Student: The target is an AsnC family transcriptional regulator from Candidatus Nitrosotenuis uzonensis: MPIPQRRSDSVSENQDGEQSKLFVLVTCFEGKTKEAVEEIRKISTVTDIKETDGQYDILVTLESDSNEELKKALVYKLRKIKAIRGTLTLRSSDDLGLLG

The starting antibody Fv, numbered sequentially along each chain, is: VH: EVQLVESGGGVVQPGGSLRLSCAASGFTFSKHDMHWVRQAPGKGLEWVSVIESIFGLAYYADSVKGRFSISRDDSKNSLYLQMNSLRTEDTALYYCAKVPTRVYYTPYGFISYMDVWGQGTTVTVSS VL: QSVLTQPPSASGTPGQRVTISCSGSSSDIARLAINWYQQLPGTAPKLLIYSNNKRPSGVPDRFSGSKSGTSASLAISGLQSEDEADYYCAAGALDQRFVFGGGTKLTVL

Predicted complex (target, then binder):
Amino acid sequence: MPIPQRRSDSVSENQDGEQSKLFVLVTCFEGKTKEAVEEIRKISTVTDIKETDGQYDILVTLESDSNEELKKALVYKLRKIKAIRGTLTLRSSDDLGLLG
Amino acid sequence: EVQLVESGGGVVQPGGSLRLSCAASGFTFSKHDMHWVRQAPGKGLEWVSVIESIFGLAYYADSVKGRFSISRDDSKNSLYLQMNSLRTEDTALYYCAKVPTRVYYTPYGFISYMDVWGQGTTVTVSS
Amino acid sequence: QSVLTQPPSASGTPGQRVTISCSGSSSDIARLAINWYQQLPGTAPKLLIYSNNKRPSGVPDRFSGSKSGTSASLAISGLQSEDEADYYCAAGALDQRFVFGGGTKLTVL
């Protein structure tokens, strides 16, 4: 009996040279969070949007096998949304000093 | 202890090339954006270039764009500046500098600051 | 491209308070996070202030930063002779460019 091919999702976030996921913490201008969510939703590499409490307003997940597509989404789309006051880009588990 | 050590400076004729290096230690180099900043003799600080940690995206001052290329090798904890088509106005002390956190971007700019600087390496471009 | 303008010089006597201004166009500086660097003679620059008014560990609280409208300021209270240095404001600006002000030479009389 052949050993089943294991598909583990535990390795996708440890890629140092090629990104499969990015997490972006977003702050919005007062009263603009819903407008920002609508604009973020239009970005094709976005796979999750969560409104958050505390220092940041939105947590965005971007996913792609293409670093070029992630770069385009981040630099030319997400960072250009006017309802957004600012963004902070994180690699998964290495964000310790940025979340305070 | 966080340290940055620049090297590779020297004397070169106009039109020549040099490659500067910056060896980093005491922090996780791959998590930090890095800058090059220069200072001509008797002059103020001039920003040269930044390289982002996430994608290796690079940005340049207009005065060096097309002639200089910033790069990084995270496996060697090293930052580089390839300088081509050098001009006399490129004569300066060149510093590398570390950003302590991930950069926070806005539609109008970004929040970045340089908490640790090297001591610099001197580049002299003269006939 | 954004420009940060500083007076070329400033002076004070020991014990006094000195301010150094940093200005740009009204829309630029109001939106920017200003940091300040000290450069003592013959040394590399040192971060004094980040994000307009925050001090890194080891910087005395007699150094303070502020921003109001179209201007940012570095204030040095209780001026000491070792404060004689060049001071630069700086910020990350549009198109992922970073800019320094022209610098201010502080003389302690």
């Amino acid at each position: 009996m052949p050993i089943p091919q294991r598909r583990s999702d535990s390795v996708s976030e440890n890629q140092d040279g090629e990104q499969s996921k990015l997490f972006v913490l977003v702050t919005c201008f007062e009263g603009k969070t819903k407008e920002a969510v609508e604009e973020i939703r239009k970005i094709s590499t976005v796979t999750d949007i969560k409104e958050t409490d505390g220092q940041y307003d939105i947590l965005v997940t971007l996913e792609s096998d293409s670093n070029e597509e992630l770069k385009k989404a981040l630099v030319y789309k997400l960072r250009k949304i006017k309802a957004i006051r600012g963004t902070l880009t994180l690699r998964s588990s290495d964000d310790l000093g940025l979340l305070g | 202890e966080v340290q940055l050590v620049e090297s590779g400076g020297g004397v070169v004729q106009p039109g020549g090339s040099l490659r500067l290096s910056c060896a980093a230690s005491g922090f996780t180099f791959s998590k930090h954006d890095m800058h090059w900043v220069r200072q001509a003799p008797g002059k103020g600080l001039e920003w040269v270039s930044v390289i982002e940690s996430i994608f290796g995206l690079a940005y340049y001052a207009d005065s060096v764009k097309g002639r200089f290329s910033i790069s990084r090798d995270d496996s060697k904890n090293s930052l580089y500046l390839q300088m081509n088509s050098l001009r006399t106005e490129d004569t300066a002390l060149y510093y590398c500098a570390k950003v302590p956190t991930r950069v926070y971007y806005t539609p109008y700019g970004f929040i970045s600051y340089m908490d640790v600087w090297g001591q610099g390496t001197t580049v002299t471009v003269s006939s | 491209q954004s420009v940060l303008t500083q007076p070329p010089s400033a002076s004070g006597t020991p014990g006094q308070r000195v301010t150094i201004s940093c200005s740009g166009s009204s829309s630029d500086i109001a939106r920017l996070a200003i940091n300040w660097y000290q450069q003592l003679p013959g040394t590399a620059p040192k971060l004094l202030i980040y994000s307009n008014n925050k001090r890194p560990s080891g910087v005395p609280d007699r150094f303070s930063g502020s921003k109001s409208g179209t201007s940012a300021s570095l204030a040095i209270s209780g001026l000491q002779s070792e404060d004689e240095a060049d001071y630069y404001c700086a910020a990350g600006a549009l198109d992922q460019r970073f800019v320094f002000g022209g610098g201010t030479k502080l003389t302690v009389l």

Tutor: Every structure and outcome here reflects a model's prediction, not a laboratory measurement.

Student: Does VL A30S reduce affinity for the target?

Tutor: No, predicted affinity seems steady. Neither alanine nor serine at this CDR-L1 position makes lasting target contact, so the added hydroxyl has no evident partner there. The starting design remains the current lead.

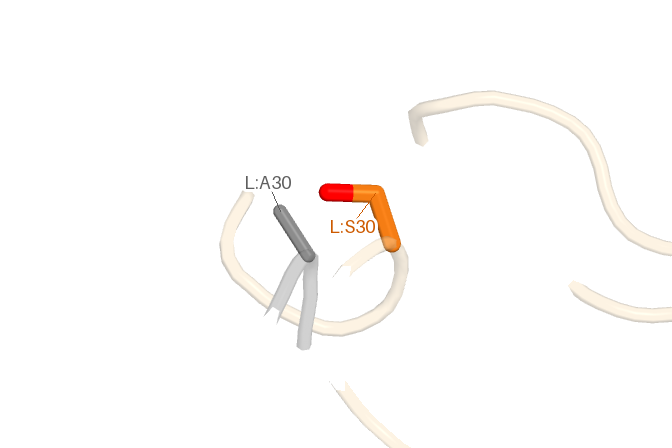
VL A30S has no target residue near enough to draw; close-ups show old side chains in gray, new ones in orange and target residues in blue. These views use one predicted model apiece and draw its polar contacts as dashes; only those that persist from model to model count as bonds in the text.

Student: With VH Y105P, would the complex be more or less stable?

Tutor: Less stable, the model predicts. VH Y105 in CDR-H3 rests against target R79 and hydrogen-bonds, backbone to backbone, with target T87. The candidate cannot be placed reliably, but proline lacks both the aromatic ring and the backbone NH, so it could disturb either interaction.

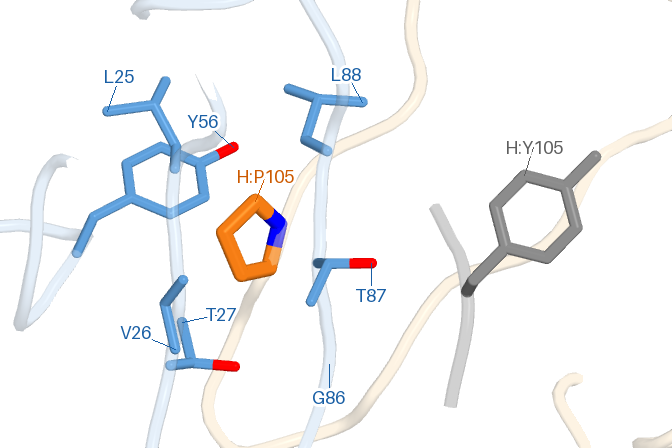
VH Y105P is overlaid on the earlier pose, near target T27, G86, T87 and L88.

Student: Is VL G92S deleterious to binding?

Tutor: Yes, it is predicted to be severely deleterious. This CDR-L3 glycine has no persistent target contact and the candidate's pose is uncertain, so contacts don't explain the loss. Perhaps a side chain here crowds the antibody's own loops.

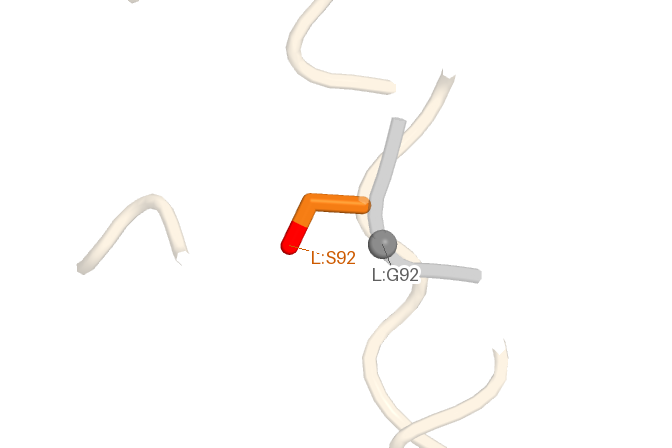
VL G92S is overlaid on the earlier pose, with no target residue within drawing range.

Student: How does VH T101Y with VL A30S/G92A compare with the current lead?

Tutor: It probably underperforms. VH T101 in CDR-H3 lies against target L98, neither VL position has a lasting target contact, and no dependable pose emerges afterward. Replacing VL G92 has already hurt once, making it a suspect, but the three substitutions cannot be separated here.

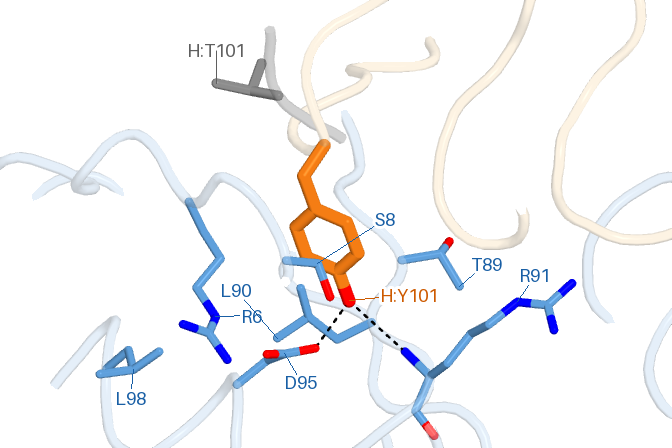
VH T101Y appears with target T89, L90, R91, D95 and L98.

Student: Does VH E52S lower affinity?

Tutor: Yes, computed affinity seems to fall. VH E52 in CDR-H2 forms a salt bridge with target R79. The new arrangement is unresolved, but serine is short and uncharged, so losing that charge pair is a likely cause.

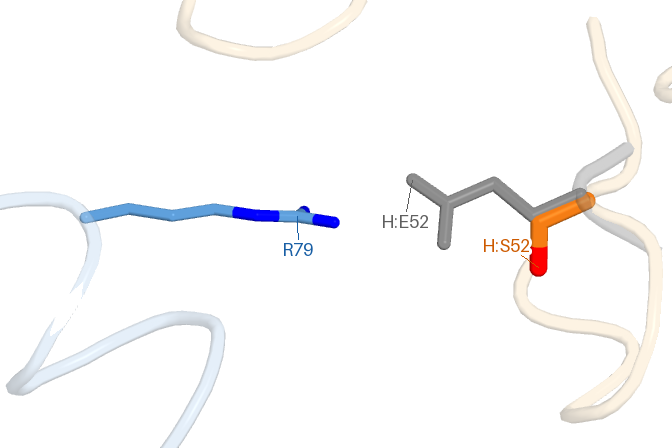
VH E52S is laid onto the earlier pose beside target R79.

Student: Would VH Y108F make the complex more or less stable?

Tutor: Less stable, by prediction. VH Y108 in CDR-H3 only grazes target F29, and the phenylalanine version has no trustworthy pose. Only a hydroxyl is removed, and that faint contact doesn't explain why it matters.

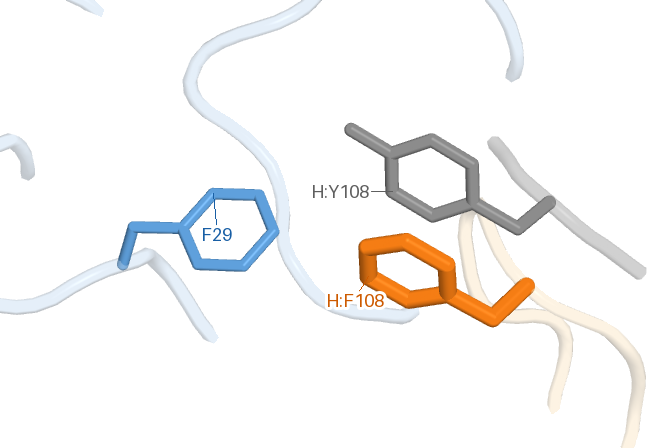
VH Y108F is shown next to target F29.

Student: Is VH E52S/R102Y/Y104H harmful to binding?

Tutor: Yes, the predicted harm is large. In the current lead, VH E52 pairs with target R79, and VH R102 leans on target L98. VH Y104 hydrogen-bonds to target T27 and lies across target T27, G86, T87 and L88. The candidate's placement is uncertain. VH E52S alone costs less, suggesting that the CDR-H3 substitutions add damage, perhaps because histidine cannot match tyrosine's reach.

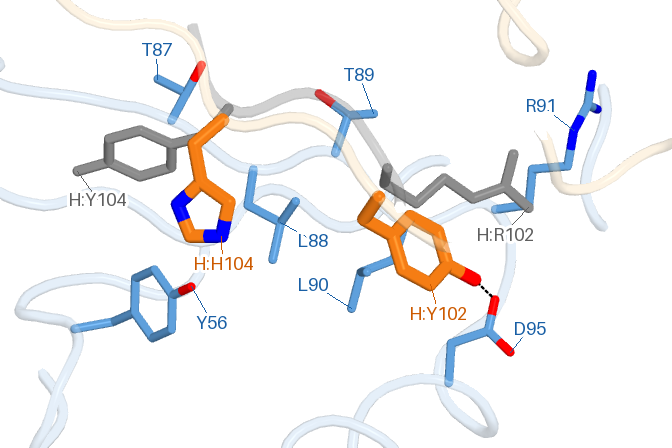
VH Y104H and R102Y appear with target Y56, T87, L88, T89 and D95.

Student: How does VH F55N measure up against the current lead?

Tutor: It probably matches it. VH F55 in CDR-H2 nestles against target L22, N67, L70 and K71, while the smaller, polar asparagine keeps only L22. However, VH I54 gains contact with target L90, and VH D74 forms a salt bridge with target R91, which may compensate. The current lead keeps its phenylalanine.

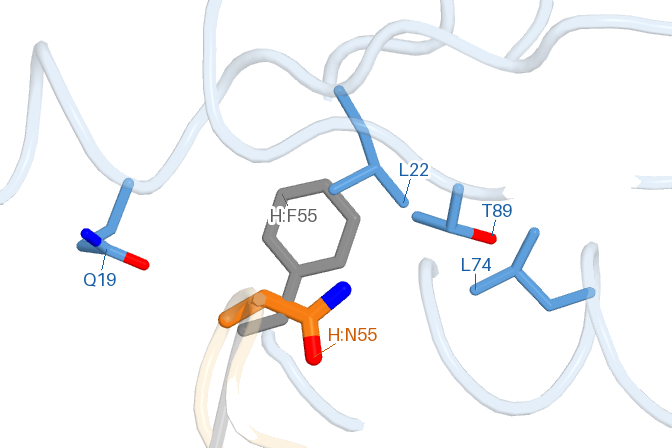
VH F55N is shown near target L22, L74 and T89, with the old binder laid onto the new pose.

Student: Does VH T106Q weaken binding?

Tutor: Yes, modelled affinity seems to drop. VH T106 in CDR-H3 sits against target R85, and the glutamine version cannot be positioned with confidence. A longer, more flexible side chain may fit less well than compact, branched threonine.

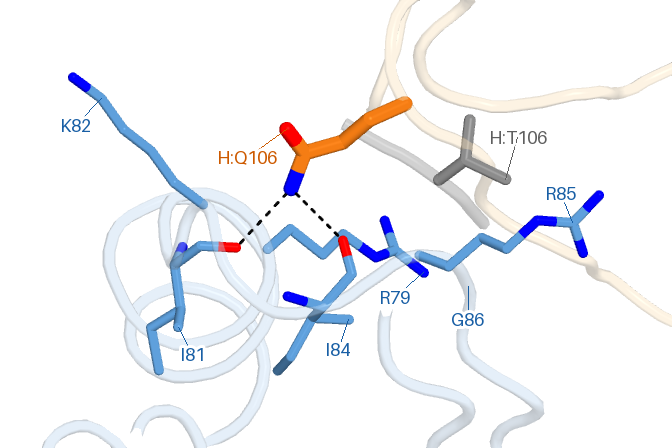
VH T106Q is drawn with target R79, I84, R85 and G86.

Student: Would the complex be more or less stable with VH T101S/R102K/T106I?

Tutor: Much less stable, according to the model. VH T101 and R102 both touch target L98, and VH T106 touches target R85; the candidate has no reliable pose. The substitutions look mild, but together they remove a methyl, a guanidinium and a hydroxyl from one loop. None can be blamed individually.

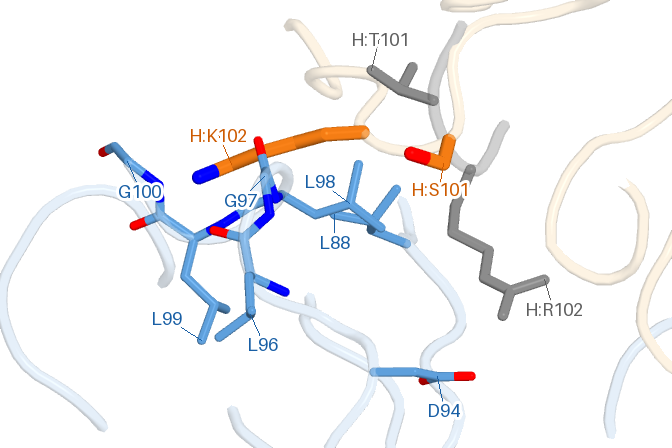
VH R102K and T101S are overlaid on the earlier pose, near target L88, L98 and L99.

Student: Is VH T101N detrimental to binding?

Tutor: No, it is predicted to be neutral. Asparagine gives up threonine's contact with target L98, the pose shifts, and VH P107 picks up target R85. The threonine contact therefore seems replaceable. The starting design is still the current lead.

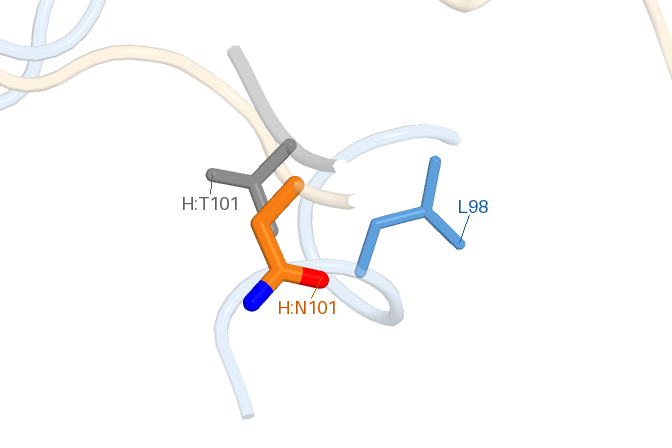
VH T101N appears beside target L98.

Student: How does VH T101Y/F110V with VL A30S fare against the current lead?

Tutor: It probably outperforms it by a wide margin, and becomes the current lead. Where threonine touches only target L98, VH Y101 lies against target R91, D95 and L98, hydrogen-bonding with D95 and the backbone of R91. Target R91 also gains contact with VH K31, a salt bridge with VH D33 and a hydrogen bond with VH S53.

Tyrosine's broad ring and polar tip plausibly suit this mixed patch. Neither VH 110 nor VL 30 has lasting target contact before or after, but an indirect contribution remains possible. The earlier tyrosine candidate carries VL G92A and lacks VH F110V, so either difference could explain the contrast.

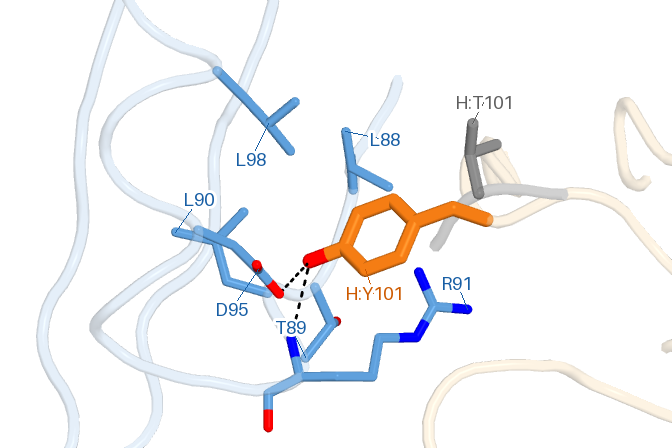
VH T101Y is shown among target L90, R91, D95 and L98.

Student: Does VH T106S reduce affinity?

Tutor: Yes, predicted affinity falls sharply. Threonine now only brushes target R85, and serine just skims target R79, R85 and G86. The larger changes lie elsewhere: target R91 loses its VH K31 contact and VH D33 salt bridge, and its hydrogen bond with VH S53 gives way to a backbone one. New contacts from VH Y105 to target T87 and VH Y108 to target F29 apparently don't compensate. Since every replacement of VH T106 tried fares worse, threonine may help shape the loop.

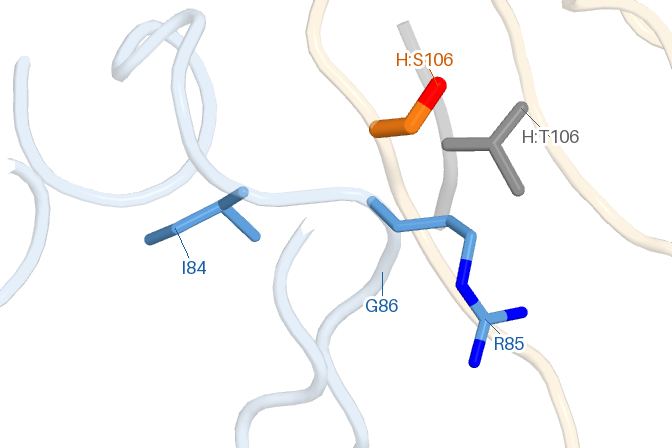
VH T106S is drawn with target I84, R85 and G86.

Student: Would VH I54L leave the complex more or less stable?

Tutor: More stable, the model predicts, so this becomes the current lead. In CDR-H2, isoleucine contacts target T89 and R91, whereas leucine contacts target L22 and R91. Branching farther from the backbone may help it reach the hydrophobic L22.

The pose shifts too. VH S30 gains a backbone hydrogen bond to target R91, VH F55 meets target V75, and VH Y101 meets target L90. VH K31 loses its contact with target R91 and its salt bridge with target D95, and VH D33 loses its bridge to R91. Better packing seems to outweigh those charge pairs.

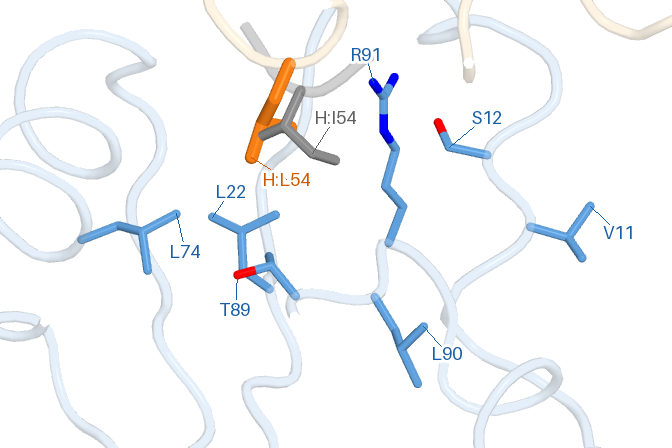
VH I54L appears with target L22, T89, L90 and R91.

Student: Is VH V103K deleterious to binding?

Tutor: Yes, strongly so in the prediction. This CDR-H3 valine lightly touches target T87, L88 and T89. Lysine instead lies against target D95, and the pose moves. Despite the opposite charges, no salt bridge appears; a long, charged side chain may unsettle the loop along that target strand.

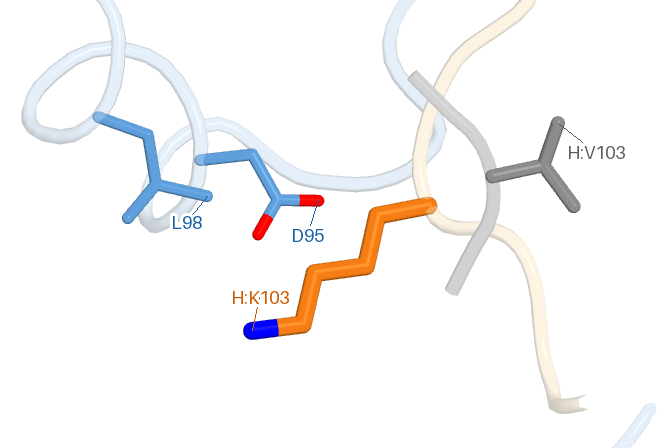
VH V103K is shown near target D95 and L98, with the old binder laid onto the new pose.

Student: Which design is best overall?

Tutor: The one carrying VH I54L/T101Y/F110V and VL A30S, which has a confidently modelled interface and is predicted to far outperform the start. Its sequences are: VH: EVQLVESGGGVVQPGGSLRLSCAASGFTFSKHDMHWVRQAPGKGLEWVSVIESLFGLAYYADSVKGRFSISRDDSKNSLYLQMNSLRTEDTALYYCAKVPYRVYYTPYGVISYMDVWGQGTTVTVSS VL: QSVLTQPPSASGTPGQRVTISCSGSSSDISRLAINWYQQLPGTAPKLLIYSNNKRPSGVPDRFSGSKSGTSASLAISGLQSEDEADYYCAAGALDQRFVFGGGTKLTVL

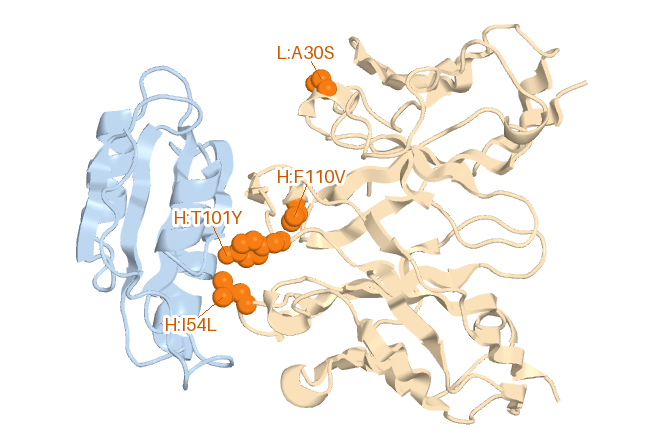
The final complex shows the target in pale blue, the binder in pale orange and side chains that differ from the start as orange spheres.

Student: What does this target want from a binder?

Tutor: The predictions favor an interface carried by VH, with CDR-H3 along the target's strand around T87. VH Y104 supplies a ring and a hydrogen bond at target T27, while VH Y105 rests on target R79 and pairs with the T87 backbone. Tyrosine at VH 101, alongside its companion substitutions, engages target L90, R91 and D95. VH R102 contacts target L88 and hydrogen-bonds to the D95 backbone.

In CDR-H2, they favor leucine at VH 54 against target L22 and R91, with VH S30 and S53 hydrogen-bonding to R91. Hydrophobic VH F55 and L57 cover the target helix around K71 and V75, although asparagine is tolerated at VH 55 in the starting design.

They disfavor proline at VH 105, lysine at VH 103, phenylalanine at VH 108 and serine at VH 52, though the VH E52 salt bridge is not among the final contacts. They also favor keeping VH T106 and VL G92, which seem to matter despite little or no direct contact with the target.